User: How can an antibody grip a site made largely of loops, where prolines and other nonpolar side chains alternate with polar groups that water already satisfies? The target is a bleomycin resistance protein from Bacteroidota, and the binder is an antibody Fv.

Target sequence: MLTDIHPKLPMRDKAATKAYYVDQLGFSLFGSADYAGYLMVGLDQIQIHFFEYADLDPLENYGQVYIRTNAIDELYQSFLDRNIPIHPNAPLETKPWGQREFSVLDPDSNLLTFGQGS

Starting Fv: VH: EVQLVESGGGVVQPGGSLRLSCAASGFTFSDYNMHWVRQAPGKGLEWVSVIYKDPSVKYYADSVKGRFSISRDDSKNSLYLQMNSLRTEDTALYYCAKLFLYKSPHTGRWFFFIDVWGQGTTVTVSS VL: QSVLTQPPSASGTPGQRVTISCSGSSSNVWILFVNWYQQLPGTAPKLLIYSNNKRPSGVPDRFSGSKSGTSASLAISGLQSEDEADYYCAAWDTNGAEVFGGGTKLTVL

The two are predicted to dock like this:
């Protein structure tokens, strides 16, 4: 019945968001058409969409996603090796029940948390 | 009271090496990310490097990548900067600095600032 | 390289209001918030304003900060001779560095 979910996050500047997700994080663009005020990116099995909101105050942005991975230690090391800034308060941590997580912030203060269950 | 005291500065020829130290007191050192910031004579501030409380996480300014190495020893409350292949443009006063974490009451999101600085230690690279 | 531009100097007389600007580049729209540091002659920098407009404990309320888009401003009202210092704006970039403006030397006439 339902097949997929794709989060939609705000962005102030499409070029800056594209540079972060495509050039830094390694996502790919979806589609060949340039949609005004909109951006779609994908990596592996996931997609994230962005709508333009030029007046966004990043200190008031609630945008966040939780991204599950089956290789969190390799992903974390890859981010470190590529000089991708880890959130200063969210380095990779193992929770008491085995959940491992870390977070990053994008240019608009959207929070991306990556996690792996035991 | 929070205190940061830098040492290990000096005069060195181009291509030489120095190791800077920063002794911390007045806070739980292992809970905080630590920074090096430098200031060339008569110039502005330039961020150099950060090491996280998780010390496997380190970042460097492009001008020092591959030449400088940041490290910490939490048992000694100490931050270090190993500077190799020094150049004349590395001449500066080097500050040790501590990160402050702020949680926004409106969004619950964390933000971060450098709040405490040491007095600095002078590095001069000249022949 | 630097995305934060400040005037190299500013001046005022005691009791006046002075404003120091800090302008960001739109090519790197990653400035989440702006901090301000005061550096008195011969001393280390001191945090003056964080998160655009918040004052740490012990900073007088005659110092205020504001931000609009990629531009920020530090205002000093009731200017005093001890306010003569260098002032730096700063922001975090997407490479994990804190980026400093070039600094503004404030002279109290």
């Amino acid at each position: 019945m339902l097949t997929d979910i794709h989060p939609k996050l705000p962005m102030r500047d499409k070029a800056a968001t594209k540079a972060y997700y495509v050039d830094q994080l390694g996502f790919s663009l979806f589609g060949s058409a340039d949609y005004a005020g909109y951006l779609m990116v994908g990596l592996d099995q996931i997609q994230i969409h962005f709508f333009e909101y030029a007046d966004l105050d990043p200190l008031e942005n609630y945008g966040q996603v939780y991204i599950r991975t089956n290789a969190i230690d390799e992903l974390y090391q890859s981010f470190l090796d590529r000089n991708i800034p880890i959130h200063p308060n969210a380095p990779l941590e193992t929770k008491p029940w085995g959940q491992r997580e870390f977070s990053v912030l994008d240019p608009d203060s959207n929070l991306l948390t990556f996690g792996q269950g035991s | 009271e929070v205190q940061l005291v830098e040492s290990g500065g000096g005069v060195v020829q181009p291509g030489g090496s120095l190791r800077l130290s920063c002794a911390a007191s007045g806070f739980t050192f292992s809970d905080y990310n630590m920074h090096w910031v430098r200031q060339a004579p008569g110039k502005g501030l330039e961020w150099v490097s950060v090491i996280y409380k998780d010390p496997s996480v380190k970042y460097y300014a492009d001008s020092v990548k591959g030449r400088f190495s940041i490290s910490r020893d939490d048992s000694k409350n100490s931050l270090y900067l190993q500077m190799n292949s020094l150049r004349t443009e590395d001449t500066a006063l080097y500050y040790c600095a501590k990160l402050f974490l702020y949680k926004s009451p409106h969004t619950g999101r964390w933000f971060f600032f450098i709040d405490v600085w040491g007095q600095g230690t002078t590095v001069t690279v000249s022949s | 390289q630097s995305v934060l531009t400040q005037p190299p100097s500013a001046s005022g007389t005691p009791g006046q209001r002075v404003t120091i600007s800090c302008s960001g580049s739109s090519s790197n729209v990653w400035i989440l918030f702006v901090n301000w540091y005061q550096q008195l002659p011969g001393t280390a920098p001191k945090l003056l304003i964080y998160s655009n407009n918040k004052r740490p404990s012990g900073v007088p309320d005659r110092f205020s900060g504001s931000k609009s888009g990629t531009s920020a401003s530090l205002a000093i009202s009731g200017l005093q001779s001890e306010d003569e210092a260098d002032y730096y704006c700063a922001a975090w970039d997407t490479n994990g560095a804190e980026v400093f403006g070039g600094g503004t030397k404030l002279t109290v006439l």

Model: In general, it has to cover the nonpolar surface while replacing the hydrogen bonds of the water it displaces. Every gain, loss or lack of change described here is a computed estimate, as is every structure, and none is measured. Numbering runs sequentially along each chain. Binder residues carry VH or VL, and all others belong to the target. Each trial is compared with the parent sequence, the best design up to that point.

User: The first trial is VH Y59->W + VH H106->F + VH F112->A + VL T94->L. What happens?

Model: VH Y59, in CDR-H2, hydrogen-bonds to the backbone of target I84 and I86 and rests on P85. In CDR-H3, VH H106 grazes Y62 and VH F112 covers P88, while VL T94 in CDR-L3 meets P107. Computed binding goes down sharply, and the mutations are discarded. No reliable complex emerges. Uncovering P88 may contribute, but no single mutation can be blamed.

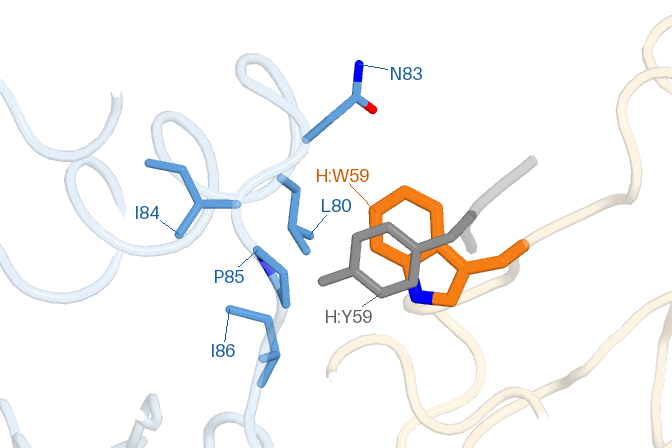
VH Y59->W beside target L80, N83, I84, P85 and I86, with the old side chain gray, the new one orange and the target residues blue. Only one of the repeated predictions is pictured each time, with dashes for its possible hydrogen bonds; only those that persist from model to model count as bonds in the text.

User: What about VH D54->Y alone?

Model: This CDR-H2 aspartate hydrogen-bonds to target Y76 and lies against P91. The mutation is predicted to be very harmful and is dropped. The Fv has no dependable placement, perhaps because a bulky ring cannot fit where a short carboxylate meets the Y76 hydroxyl.

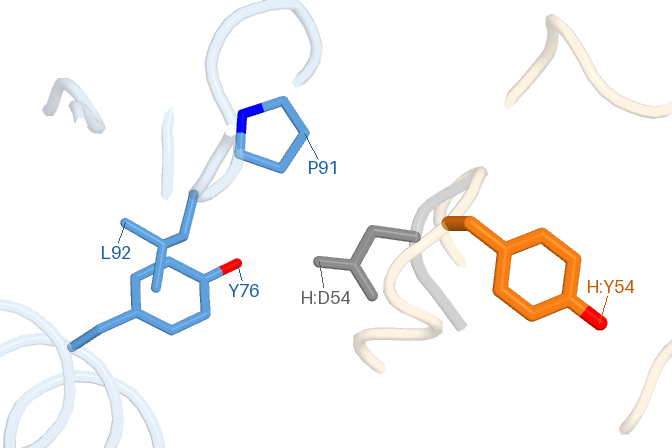
VH D54->Y with target Y76, P91 and L92.

User: And VH Y52->L, in the same loop?

Model: The tyrosine hydrogen-bonds to the target I86 backbone and lies along I86, H87 and P88. Predicted affinity decreases greatly, so the starting design remains the parent sequence. The new contacts are uncertain, but leucine lacks both the hydroxyl and the flat ring, and either loss could matter.

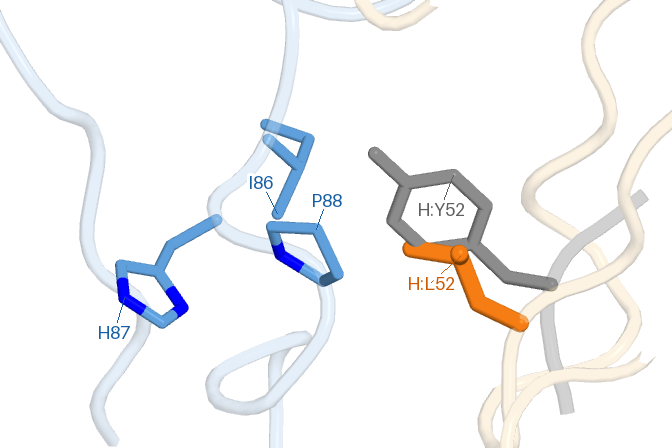
VH Y52->L with target I86, H87 and P88.

User: How does VH K53->Y + VH F112->W + VL V29->P + VL G96->Y fare?

Model: VH F112 sits on target P88. The others make only glancing contact: VH K53 with N89, VL G96 with P85, and VL V29, in CDR-L1, with R12, D13, A16 and P107. Computed binding goes up, and this becomes the parent sequence.

VH Y53 now rests on P91 and hydrogen-bonds to E93 and the N89 backbone. VH W112 spans P88 and L105, and VL Y96 covers P85. VL P29 meets D13 and A16 while its backbone hydrogen-bonds to R12, and neighboring VL W30 settles on P107. Aromatic faces pair well with proline rings, which plausibly helps, though the credit belongs to the whole set.

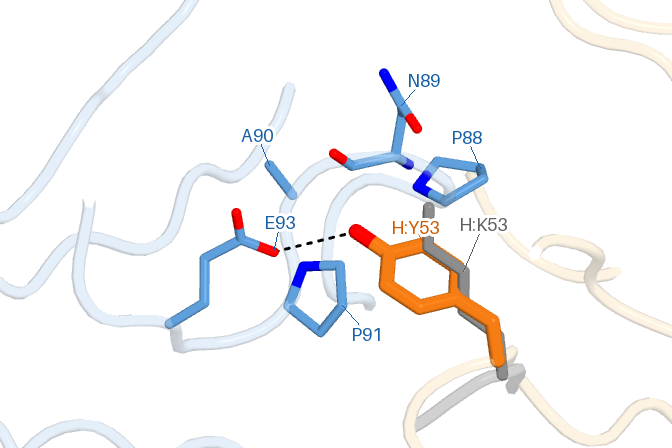
VH K53->Y with target P88, N89, A90, P91 and E93.

User: What follows from VH N33->H + VH F111->K + VH W112->Y + VL P29->N?

Model: VH N33, in CDR-H1, hydrogen-bonds to the target P88 backbone, and VH F111 leans on L59. VH W112 covers P88 and L105, and VL P29 engages R12, D13 and A16. Predicted affinity decreases steeply, and none of these is kept. No trustworthy structure results. A charge beside nonpolar L59 is one possible cost among several.

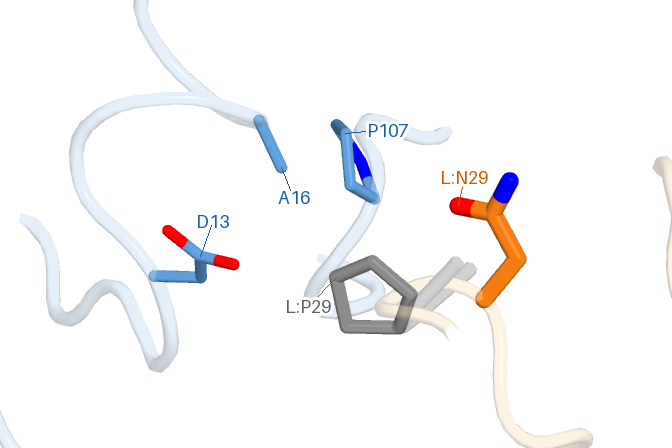
VL P29->N with target D13, A16 and P107.

User: What does VH Y59->L do by itself?

Model: The tyrosine contacts target N83 and P85 and hydrogen-bonds to the I84 and I86 backbone. Leucine is predicted to be very harmful, so tyrosine stays. With no credible arrangement to inspect, it is unclear whether the lost contacts or leucine's own shape is responsible.

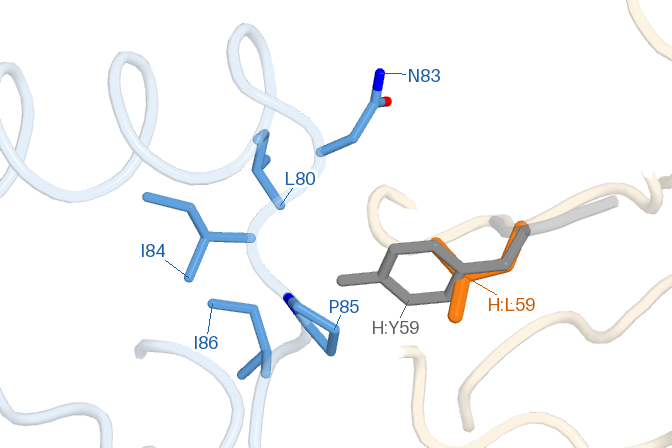
VH Y59->L with target L80, N83, I84, P85 and I86.

User: And VH S56->Y + VH Y59->G + VL F33->L + VL Y96->R?

Model: VH S56 skims target L80, VH Y59 lines the stretch from N83 to I86, VL F33 touches L59, and VL Y96 covers P85. Computed binding goes far down, leaving the parent sequence unchanged. The complex is too uncertain to interpret, although stripping aromatic cover from P85 and L59 together could be costly.

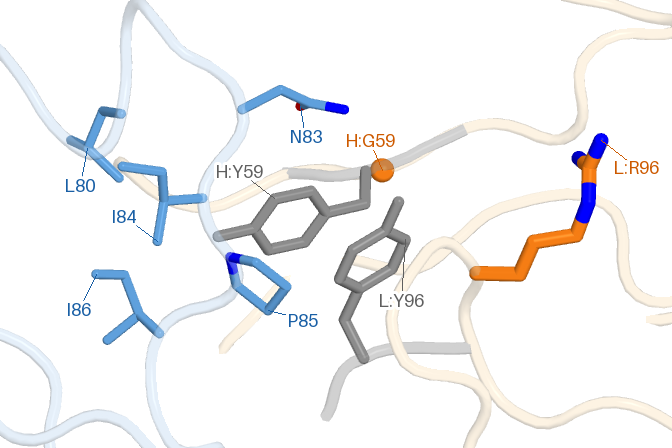
VH Y59->G + VL Y96->R, laid onto the parent sequence's pose, with target L80, N83, I84, P85 and I86.

User: What about VH S56->R?

Model: This CDR-H2 serine only brushes target L80. Predicted affinity increases, and the arginine is carried forward. It lies against Y76, while VH T107 loses contact with E60 and VH R109 loses a hydrogen bond to the G63 backbone. The longer side chain probably helps by reaching an aromatic surface that serine cannot. No salt bridge appears.

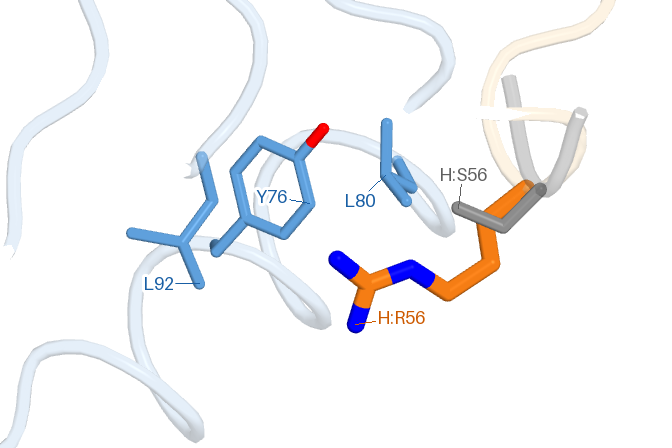
VH S56->R with target Y76, L80 and L92.

User: How about VH Y53->L + VH Y59->H + VH T107->V + VL L32->F?

Model: VH Y53 engages target N89, P91 and E93, and VH Y59 runs along N83 to I86. VH T107 touches Y62, and VL L32 touches S109. The combination is predicted to be strongly harmful and is set aside.

The Fv shifts. VH L53 keeps P91 but loses the hydrogen bonds, VH V107 scarcely reaches Y62, and VH H59 and VL F32 make no lasting contact. VH V57 leaves I86, and VH R109 releases N61 and Y62. New CDR-H3 contacts with H87, N89 and L105 apparently fail to compensate, though each mutation's share is unknown.

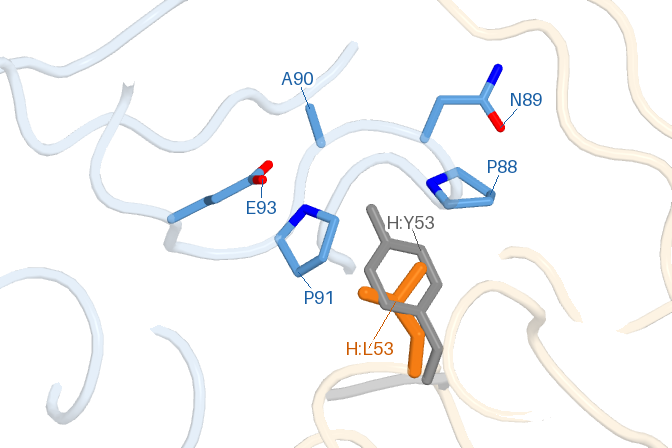
VH Y53->L with target P88, N89, A90, P91 and E93.

User: What happens with VH F100->G?

Model: This CDR-H3 phenylalanine has no consistent contact with the target. Computed binding goes up, and glycine joins the parent sequence. It makes no steady contact either. Elsewhere, VH W112 gains H87 and the VL P29 backbone bond to R12 shows up again, while VH L101 loses P88 and VH R109 loses Y62. Less bulk or more flexibility may let the loop settle differently, but the contacts do not clearly explain the gain.

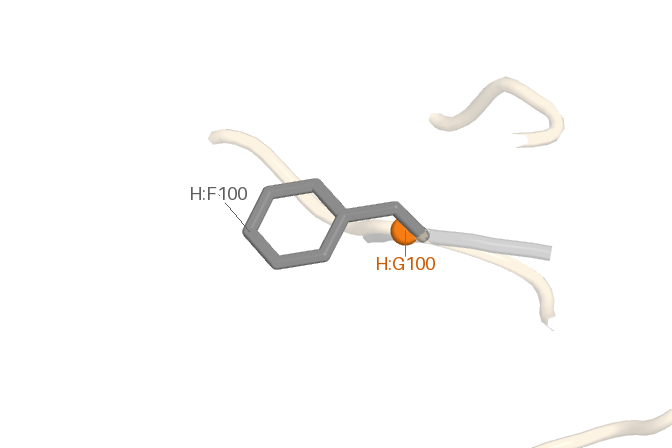
VH F100->G, with no target residue near enough to be drawn.

User: And VH N33->A + VH D54->S + VH V57->N + VH Y59->F?

Model: VH N33 hydrogen-bonds to the target backbone at P88, and VH Y59 does so at I84 and I86. VH D54 bonds to Y76, and VH V57 nestles against L80 and I86. There is a large decrease in predicted affinity, so the parent sequence stands. No convincing bound structure is found. Removing or shortening hydrogen-bonding groups while making a nonpolar contact polar may be too much at once.

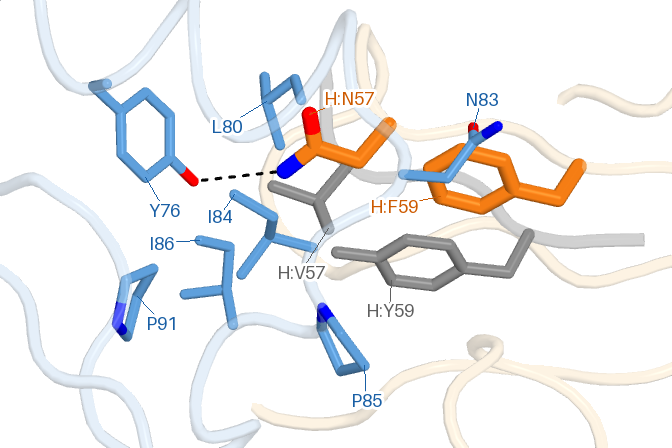
VH Y59->F + VH V57->N with target Y76, L80, N83, I84, P85, I86 and P91.

User: What does VH L101->I do?

Model: The leucine, in CDR-H3, rests against target N89. The swap is predicted to be harmless, but brings no clear gain and is not kept. Isoleucine also meets N89, suggesting that this contact tolerates either branching pattern.

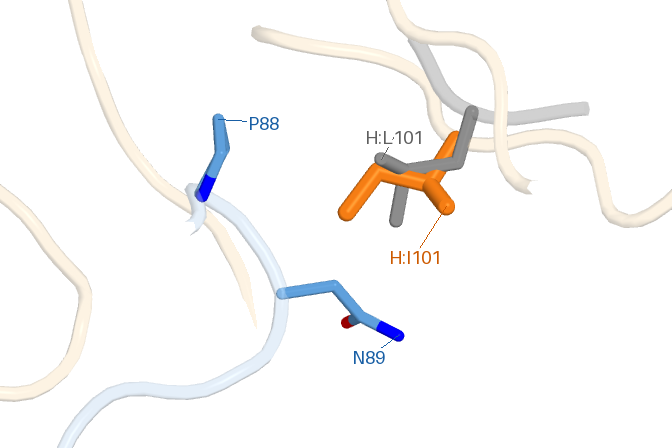
VH L101->I with target P88 and N89.

User: And VH Y59->I?

Model: The tyrosine still touches target N83 and P85 and bonds to the I84 and I86 backbone. Computed binding stays about level, and the parent sequence keeps tyrosine. Isoleucine has no persistent target contact, VH V57 loses L80 and I86, and VH W112 loses H87. Meanwhile, VL Y96 gains I86 and H87, and VH D54 presses against Y76, which may compensate.

The tyrosine's hydrogen bonds therefore seem dispensable here. The contacts do not explain why leucine fares so differently, and that trial also has a different parent sequence.

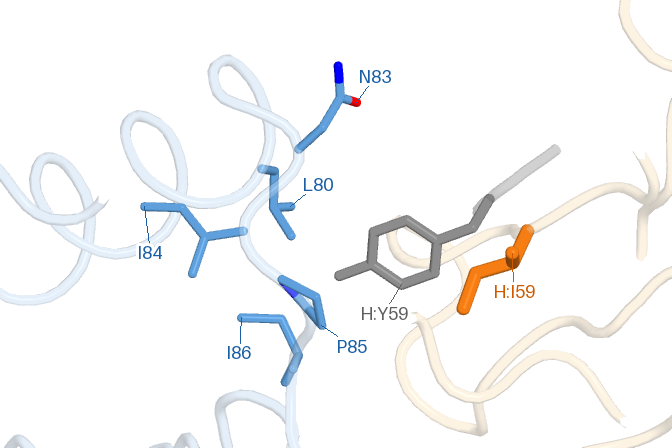
VH Y59->I with target L80, N83, I84, P85 and I86.

User: How does VH Y52->H compare?

Model: The tyrosine now lies on target I86, P88 and P91 and hydrogen-bonds to the I86 backbone. Predicted affinity decreases, and the mutation is dropped. Histidine still touches I86 and P88 but loses P91 and the hydrogen bond. VH Y53 gains a bond to N89, while VL K67 comes near the similarly charged R12. Together with the leucine result, this suggests that the position benefits from tyrosine's reach and hydroxyl.

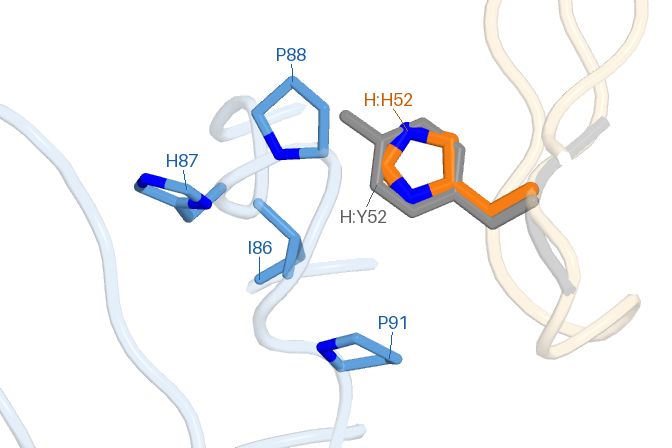
VH Y52->H with target I86, H87, P88 and P91.

User: What about VL N52->M, in CDR-L2?

Model: The asparagine just grazes target L59. Predicted affinity is essentially unchanged, so the mutation is not adopted. Methionine makes fuller contact with L59, a reasonable nonpolar pairing that seems to add little.

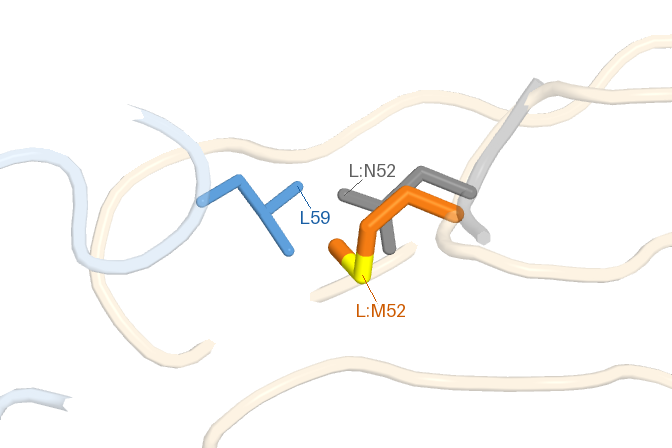
VL N52->M with target L59.

User: And its neighbor, VL S51->F?

Model: The serine has no stable contact with the target. Phenylalanine is predicted to be harmless without being helpful, and serine stays. The ring reaches L59, but VH F111 and VL F33 already cover that residue, perhaps leaving little to gain.

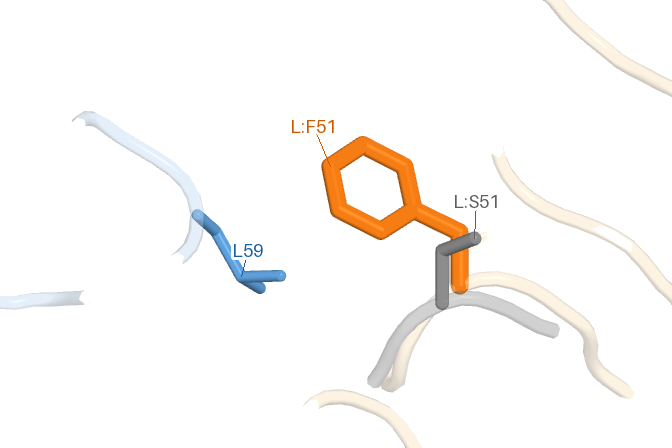
VL S51->F with target L59.

User: Which design is best overall?

Model: It is the one carrying VH K53->Y + VH S56->R + VH F100->G + VH F112->W + VL V29->P + VL G96->Y. Its computed binding is far above that of the start, and its interface is predicted with confidence.

Final Fv: VH: EVQLVESGGGVVQPGGSLRLSCAASGFTFSDYNMHWVRQAPGKGLEWVSVIYYDPRVKYYADSVKGRFSISRDDSKNSLYLQMNSLRTEDTALYYCAKLGLYKSPHTGRWFWFIDVWGQGTTVTVSS VL: QSVLTQPPSASGTPGQRVTISCSGSSSNPWILFVNWYQQLPGTAPKLLIYSNNKRPSGVPDRFSGSKSGTSASLAISGLQSEDEADYYCAAWDTNYAEVFGGGTKLTVL

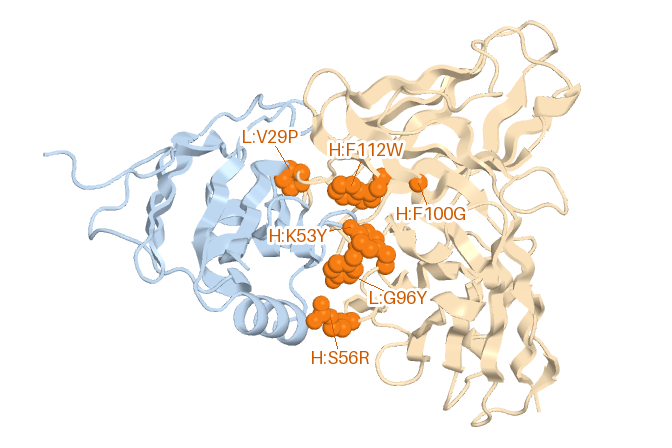
The whole final complex, with the target pale blue, the binder pale orange and the side chains that differ from the start as orange spheres.

User: What does this target want from a binder?

Model: The predictions favor aromatic cover for the proline-rich loop around target P88 and P91, combined with hydrogen bonds to its backbone. CDR-H2 carries much of this through VH Y52 and VH Y53, supported by VH N33 in CDR-H1 and by VH W110 and VH W112 in CDR-H3. The evidence for VH Y53 and VH W112 comes only from combined mutations. Beside target Y76, the predictions favor a short acceptor at VH D54 and a long side chain at VH R56, with nonpolar VH V57 against L80 and I86. They also prefer VH G100 to phenylalanine, despite its lack of direct contact.

They argue against shortening VH Y52, putting a bulky ring in place of VH D54, or disturbing several established contacts together. VH Y59 is the safer choice at its position, although isoleucine is tolerated in the final background. At target L59, the rings of VH F111 and VL F33 appear sufficient, and extra nonpolar contact brings no predicted gain.